# Shaping a minibinder against a RelE/StbE toxin

The binder covered a face of beta strands, a neighbouring helix and flanking loops on its target, an addiction module toxin of the RelE/StbE family. This surface mixed hydrophobic side chains with arginines and lysines, and the 82-residue minibinder met it mainly through its first and third helices.

Target sequence: MKTSGNKTYTIKFLKNVIEKEIPALPAKIKLMVQEAIKKRLTVDPFNLGKPLCHSFRGQYRIRVSNYRIIYIINHSERKVLITAVGYRKNIYKHRRLHN

Starting binder sequence: QLLTREQKLEGLEVFIEAYERFAEEDDDEESAAQNRRMVELGREAYRIVAGGREDELSRVESPDDLAWLYEQVVEIVEFLAQ

Predicted starting complex, target first:
Amino acid sequence: MKTSGNKTYTIKFLKNVIEKEIPALPAKIKLMVQEAIKKRLTVDPFNLGKPLCHSFRGQYRIRVSNYRIIYIINHSERKVLITAVGYRKNIYKHRRLHN
Amino acid sequence: QLLTREQKLEGLEVFIEAYERFAEEDDDEESAAQNRRMVELGREAYRIVAGGREDELSRVESPDDLAWLYEQVVEIVEFLAQ
């Protein structure tokens, strides 16, 4: 698989994320989150995610079903730190898709 | 590990920000309560650090929670310093 510069990003997890938040996910969601991390965040975390609004450190998020993964990118070392995984309210999925 | 005051505040801001977003949008009562707990813990630590009272961290009501939070902050700060 080709990436920018032929290198992938290494994924690191805060202790709370790996020990509490991911294990607490429903089984199907856990698999989808693991897949999203493996296939999206290791490949292009900058372009495949969205900036977290008003972030002083430029945290990003991706959405997996009704859940979000929050993370920080270190581009020079090609590393991603997963800082949180949590539930996302359905209202954003319906509110702005009138057309 | 010894973090500067500025490093501690930076790591706390990262921690707080993530859980603030979840707490604002979470429609599950149990999950929302947990996210609010995380925000409150981070803000308590932030006030102590910002006020220059870090030597008082061991004297708060929930010292184990603050020790755990400090571990998260150290991981964040070390990542940012790379």

All structures were generated computationally, and the effects on binding were predicted from them rather than measured. Each design was built on and compared with the baseline, the best binder up to that point.

## The target's Phe56 loop and Asn16 helix

With arginine in place of Glu13 in the binder's first helix, predicted affinity rose above that of the starting binder. The glutamate had only grazed target Phe56, whereas arginine packed against it, and binder Val14 gained contact with the same residue. Arginine can lie favorably against an aromatic ring, which may explain the gain. Arg13 was kept.

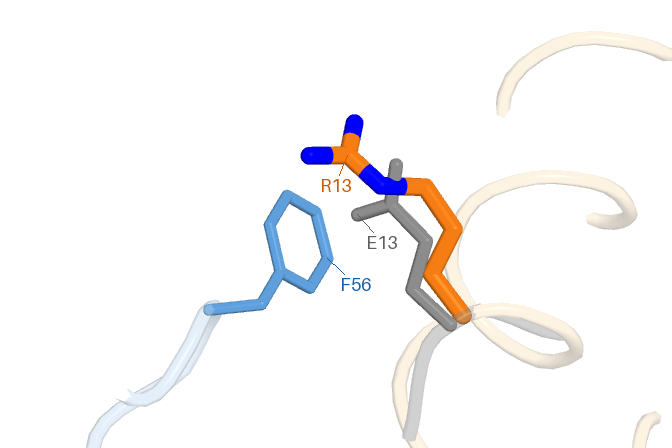
Arginine (orange) in place of Glu13 (gray), beside target Phe56 (blue). The close-ups each come from a single predicted structure, whose polar contacts are dashed; the discussion ignores those that don't recur across predictions.

A design with alanine in place of Glu10, one helical turn away, was predicted to outperform the baseline. Alanine retained the contact with target Phe56 but gave up a salt bridge to target Arg57. That charge pair may have been worth little, since salt bridges do not always repay the cost of stripping water from their charges. Ala10 was carried forward.

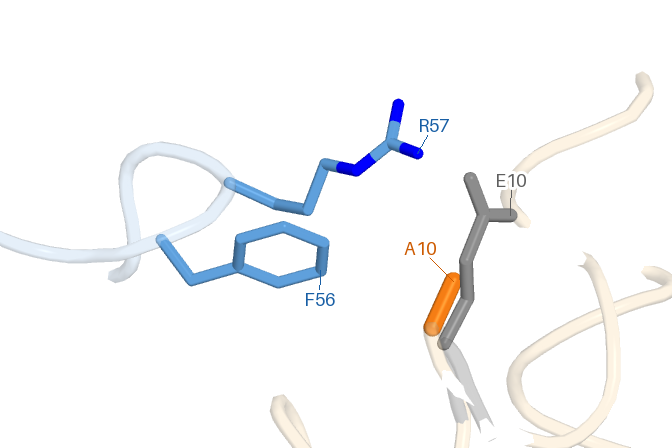
Alanine in place of Glu10, with target Phe56 and Arg57.

With asparagine in place of Gln72 in the third helix, modelled binding was far weaker than in the baseline. Glutamine had touched target Lys15 and hydrogen-bonded to the backbone of target Asn16, while asparagine bonded to both backbones. Elsewhere, binder Tyr19 lost contact with target Ala84, and binder Glu25 lost its salt bridge to target Arg88. The shorter side chain may have satisfied its neighbours at the expense of the wider fit. Gln72 stayed.

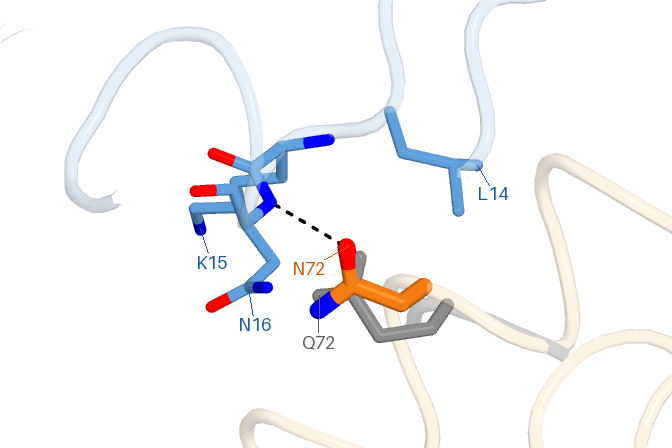
Asparagine in place of Gln72, with target Leu14, Lys15 and Asn16.

## The binder's helices and the target's strands

The design with tyrosine in place of Arg21, in the first helix, was predicted to bind more tightly than the baseline. Arginine had rested on target Leu52 and bonded to the backbone of target Cys53. Tyrosine kept the Leu52 contact and also reached target Arg61, Arg68, Ile70 and Arg88, hydrogen-bonding to Arg61 and Arg68 and, through its backbone, to Arg88. A neutral aromatic ring plausibly suited this positive patch better than another positive charge. Tyr21 joined the baseline.

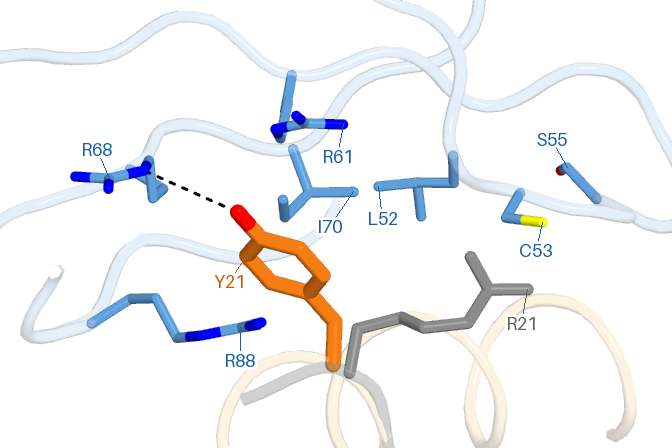
Tyrosine in place of Arg21, with target residues including Leu52, Arg61, Arg68, Ile70 and Arg88.

With histidine in place of Val14 and valine in place of Glu71, computed affinity sank below the baseline. In the first helix, histidine bonded to the backbone of target Arg57, but binder positions 10, 13 and 14 all lost their packing against target Phe56. In the third helix, valine could not maintain glutamate's salt bridge to target Lys15. Either loss could have mattered, and neither replacement was kept.

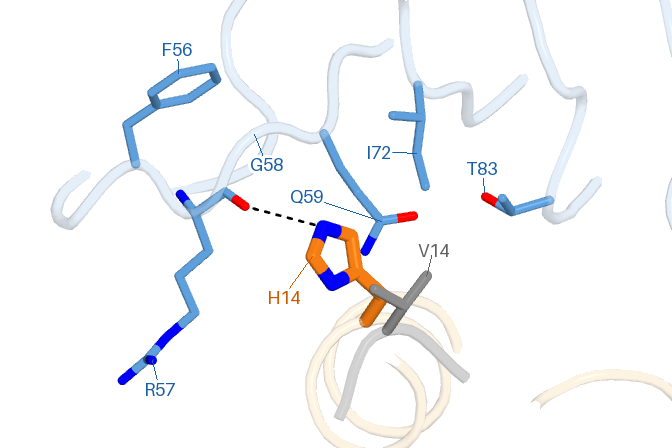
Histidine in place of Val14, near target Phe56, Arg57, Gln59 and Ile72.

A design combining isoleucine in place of Val39 with methionine in place of Tyr70 outperformed the baseline in the predictions. These positions, in the second and third helices, had no consistent contact with the target before or after. Binder Leu80 took over from Val14 in touching target Ile72, while Val14 settled against target Gln59. Altered packing within the binder was a possible cause, though neither replacement could be credited alone. Both were carried forward.

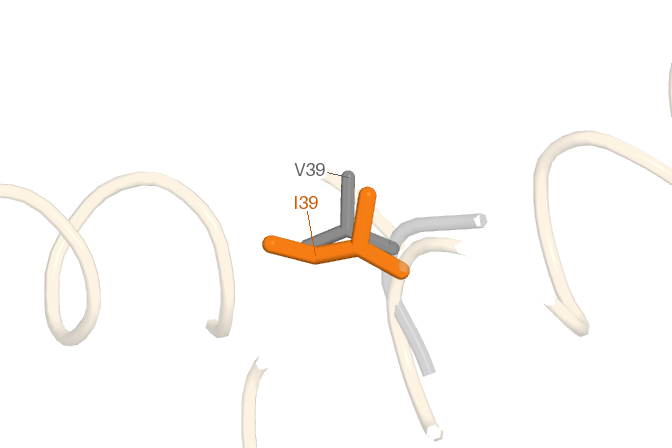
Isoleucine in place of Val39, with no target residue near enough to show.

With alanine in place of Glu17 in the first helix, modelled binding was about as strong as in the baseline. Glutamate had packed against target Leu52 and Ser55 and hydrogen-bonded to target Ser55, Gln59 and the Phe56 backbone. Alanine simply touched Phe56, so those polar bonds apparently brought little net benefit. The baseline kept Glu17.

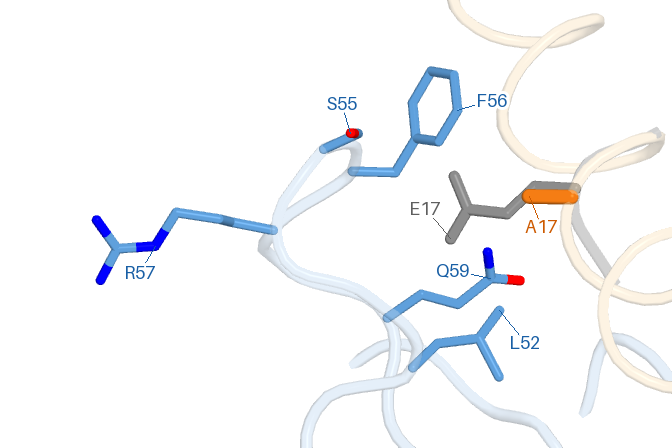
Alanine in place of Glu17, near target Leu52, Ser55, Phe56 and Gln59.

The design with tryptophan in place of Glu17 and proline in place of Phe79 was predicted to bind far less tightly than the baseline. It could not be placed reliably on the target, so its contacts were unknown. Binder Phe79 had nestled among target strand residues including Lys12, Ile72, Val80 and Leu81. Proline removed that ring and may have distorted the end of the third helix, but the bulky tryptophan could also have contributed. Both were dropped.

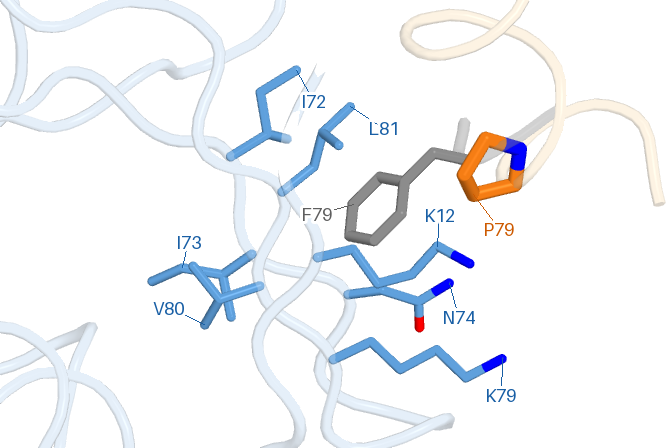
Proline in place of Phe79, laid onto the earlier design's pose, near target Lys12, Ile72, Val80 and Leu81.

With leucine in place of Phe22 in the first helix, expected affinity stayed roughly level with the baseline. The smaller side chain still met target Arg68, Ile70 and Gly86 but no longer reached Ala84 or Val85. New contacts from the binder's following loop to target Tyr87 and Lys89 may have compensated. Phe22 was retained.

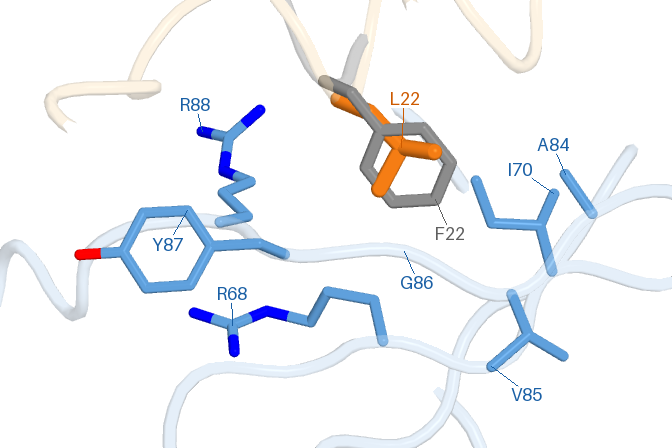
Leucine in place of Phe22, near target Arg68, Ile70, Ala84, Val85 and Gly86.

## The rim and centre of the interface

A design with methionine in place of Gln82, at the binder's C terminus, was predicted to perform much like the baseline. It exchanged a hydrogen bond to target Lys79 for packing against target Lys12 and Lys79, whose long stems offer nonpolar surface. Binder Asp27 also lost its salt bridge to target Lys89. The terminus seemed to accept either chemistry, and Gln82 remained.

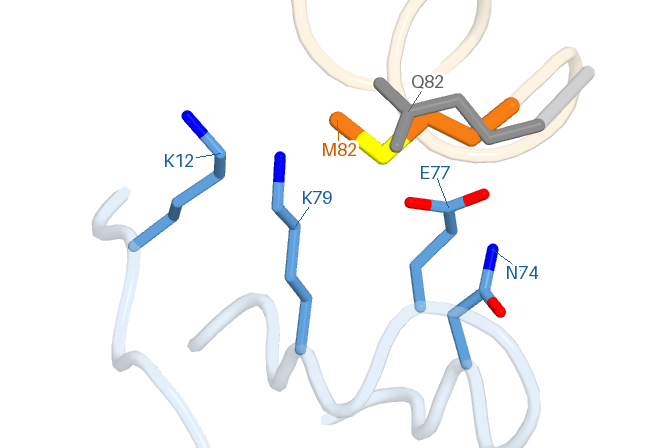
Methionine in place of Gln82, with target Lys12, Asn74, Glu77 and Lys79.

With phenylalanine in place of Arg13, computed binding was weaker than in the baseline. Both side chains packed against target Phe56, so that contact alone did not explain the difference. More distant changes may have counted, as binder Phe22 lost target Ala84 and binder Leu80 lost target Ile72, although other contacts formed. Arg13 stayed.

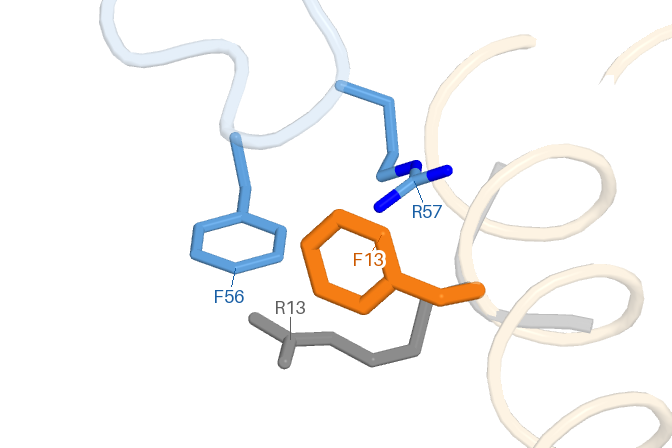
Phenylalanine in place of Arg13, with target Phe56 and Arg57.

The design with arginine in place of Ala18, in the first helix, was expected to bind far less tightly than the baseline. Alanine had sat against target Ile70. Arginine instead reached target Thr83 and Ala84 and formed a salt bridge with target Glu21, while binder Tyr21 lost its hold on target Arg61 and binder Phe22 left target Val85. The long side chain probably disturbed a close fit that its new salt bridge could not make up for. Ala18 was retained.

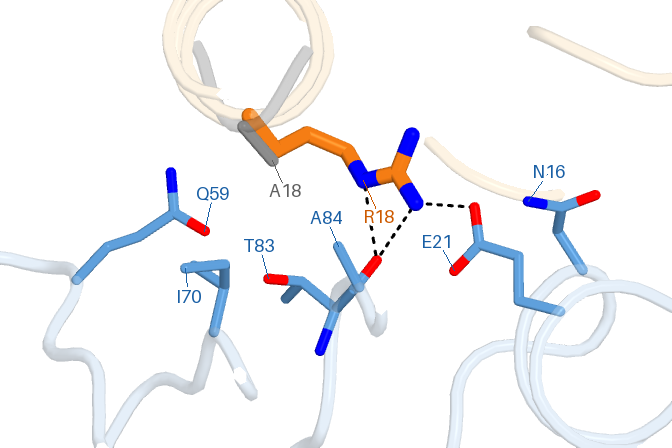
Arginine in place of Ala18, near target Glu21, Ile70, Thr83 and Ala84.

With arginine back in place of Tyr21, predicted affinity fell below the baseline. The side chain returned to target Leu52 and the Cys53 backbone, giving up the ring's contacts with target Arg61, Arg68, Ile70 and Arg88. Binder Glu25 regained a salt bridge, but binder Glu24 and Asp27 lost theirs. This reversal supported the idea that tyrosine suited the arginine-rich patch, and Tyr21 remained.

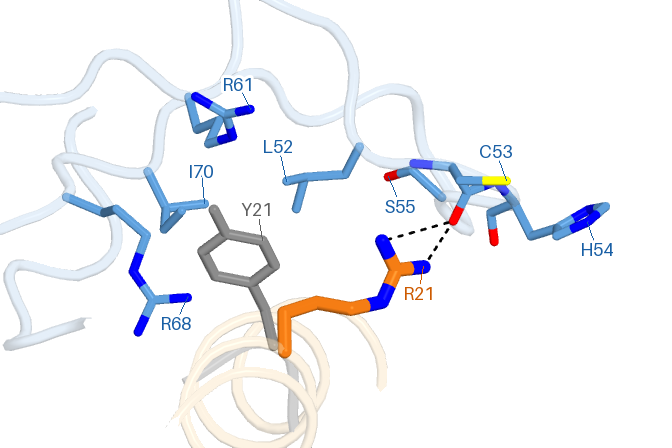
Arginine in place of Tyr21, near target Leu52, Cys53, Arg61, Arg68 and Ile70.

## Along the binder's first helix and adjoining loop

A design with lysine in place of Leu9 performed like the baseline in the predictions. Neither side chain made lasting contact with the target, which may be why exchanging a hydrophobic group for a charged one mattered so little. Leu9 stayed.

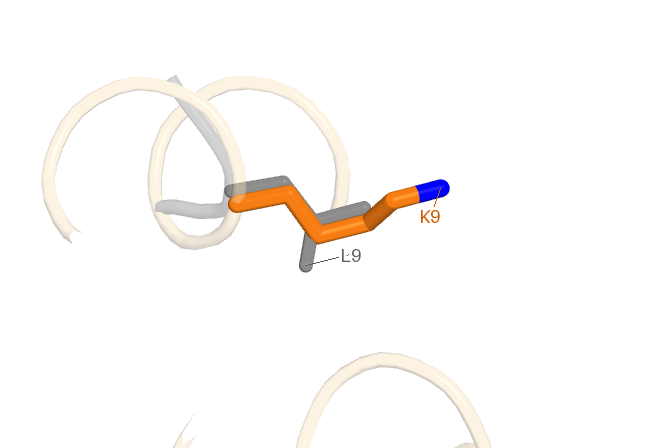
Lysine in place of Leu9, with no target residue close enough to draw.

With arginine in place of Val14 and phenylalanine in place of Ile76, modelled binding was much weaker than in the baseline. Like histidine before it, arginine bonded to the backbone of target Arg57 while binder positions 10, 13 and 14 lost target Phe56. In the third helix, phenylalanine only brushed target Leu14, against which isoleucine had packed. Extra bulk at position 14 may have disrupted the fit around Phe56, but it was never tested alone. Neither replacement was kept.

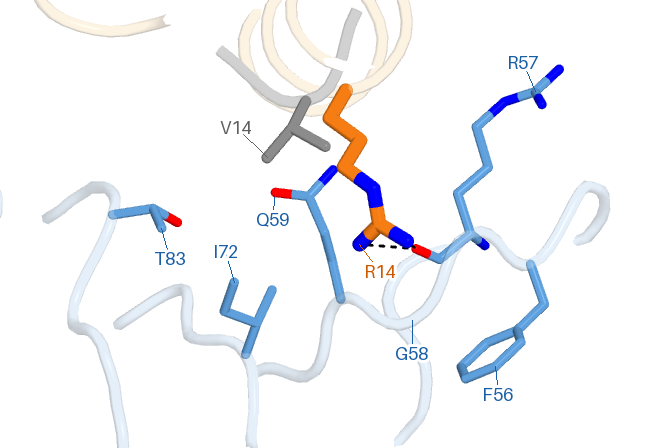
Arginine in place of Val14, near target Phe56, Arg57, Gln59 and Ile72.

The design with asparagine in place of Asp27, in the loop after the first helix, was predicted to bind about as tightly as the baseline. Aspartate had formed a salt bridge with target Lys89, whereas its neutral counterpart merely skimmed target Tyr87, Arg88 and Lys89. This charge pair appeared dispensable, but without a gain the baseline kept Asp27.

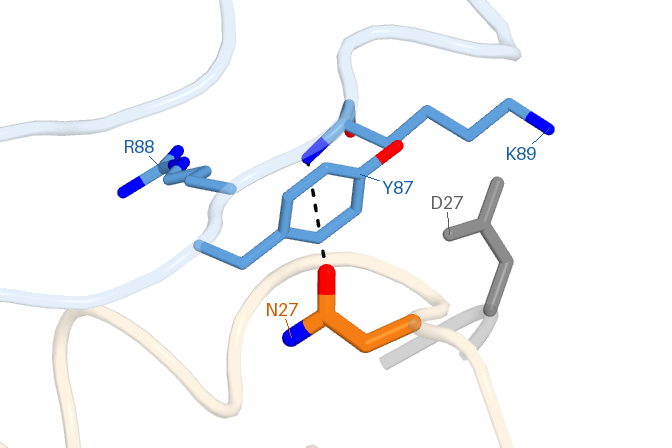
Asparagine in place of Asp27, with target Tyr87, Arg88 and Lys89.

With glycine in place of Glu17 and glutamate in place of Phe22, computed affinity dropped far below the baseline. The binder shifted on the target. Glycine scarcely reached target Ser55 and Gln59, glutamate met target Tyr92 instead of the patch around Ile70, and binder Ala18 also left Ile70. Glycine can loosen a helix, and a charge is costly to bury against nonpolar surface, so either could have contributed. Both were discarded.

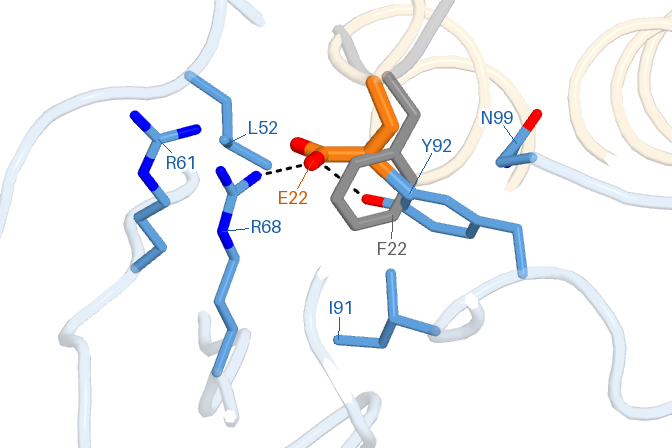
Glutamate in place of Phe22, with the old binder laid onto the new pose, near target Arg61, Arg68, Ile91 and Tyr92.

## The whole interface

The best design carried Ala10, Arg13, Tyr21, Ile39 and Met70. It was predicted to bind far better than the starting binder, and its interface was modelled with confidence.

Final binder sequence: QLLTREQKLAGLRVFIEAYEYFAEEDDDEESAAQNRRMIELGREAYRIVAGGREDELSRVESPDDLAWLMEQVVEIVEFLAQ

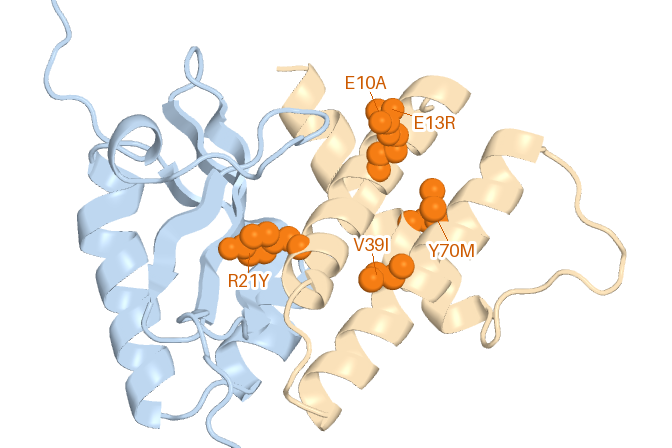
The final complex, with the target pale blue, the binder pale orange and the side chains that differ from the start as orange spheres.

Over the target's strands, the predictions favored a binder with tyrosine at 21 among the target arginines, a small alanine at 18 against target Ile70, and a hydrophobic phenylalanine or leucine at 22. Around target Phe56, they favored alanine over glutamate at binder position 10, and arginine over glutamate or phenylalanine at 13. In the third helix, they preferred glutamine to the shorter asparagine at 72, bonded to the backbone of target Asn16.

Binder Val14, Ile76 and Phe79 supplied hydrophobic packing that seemed worth preserving, though they were only changed in paired replacements, as were the jointly beneficial Ile39 and Met70. Binder positions 9, 17, 27 and 82 each tolerated the single replacement tried. The predictions argued against arginine at 18 or 21 and, less directly, against bulk at 14, charge at 22, and proline or glycine within the contacting helices. Overall, they favored a close fit across the surface more consistently than any added salt bridge or hydrogen bond.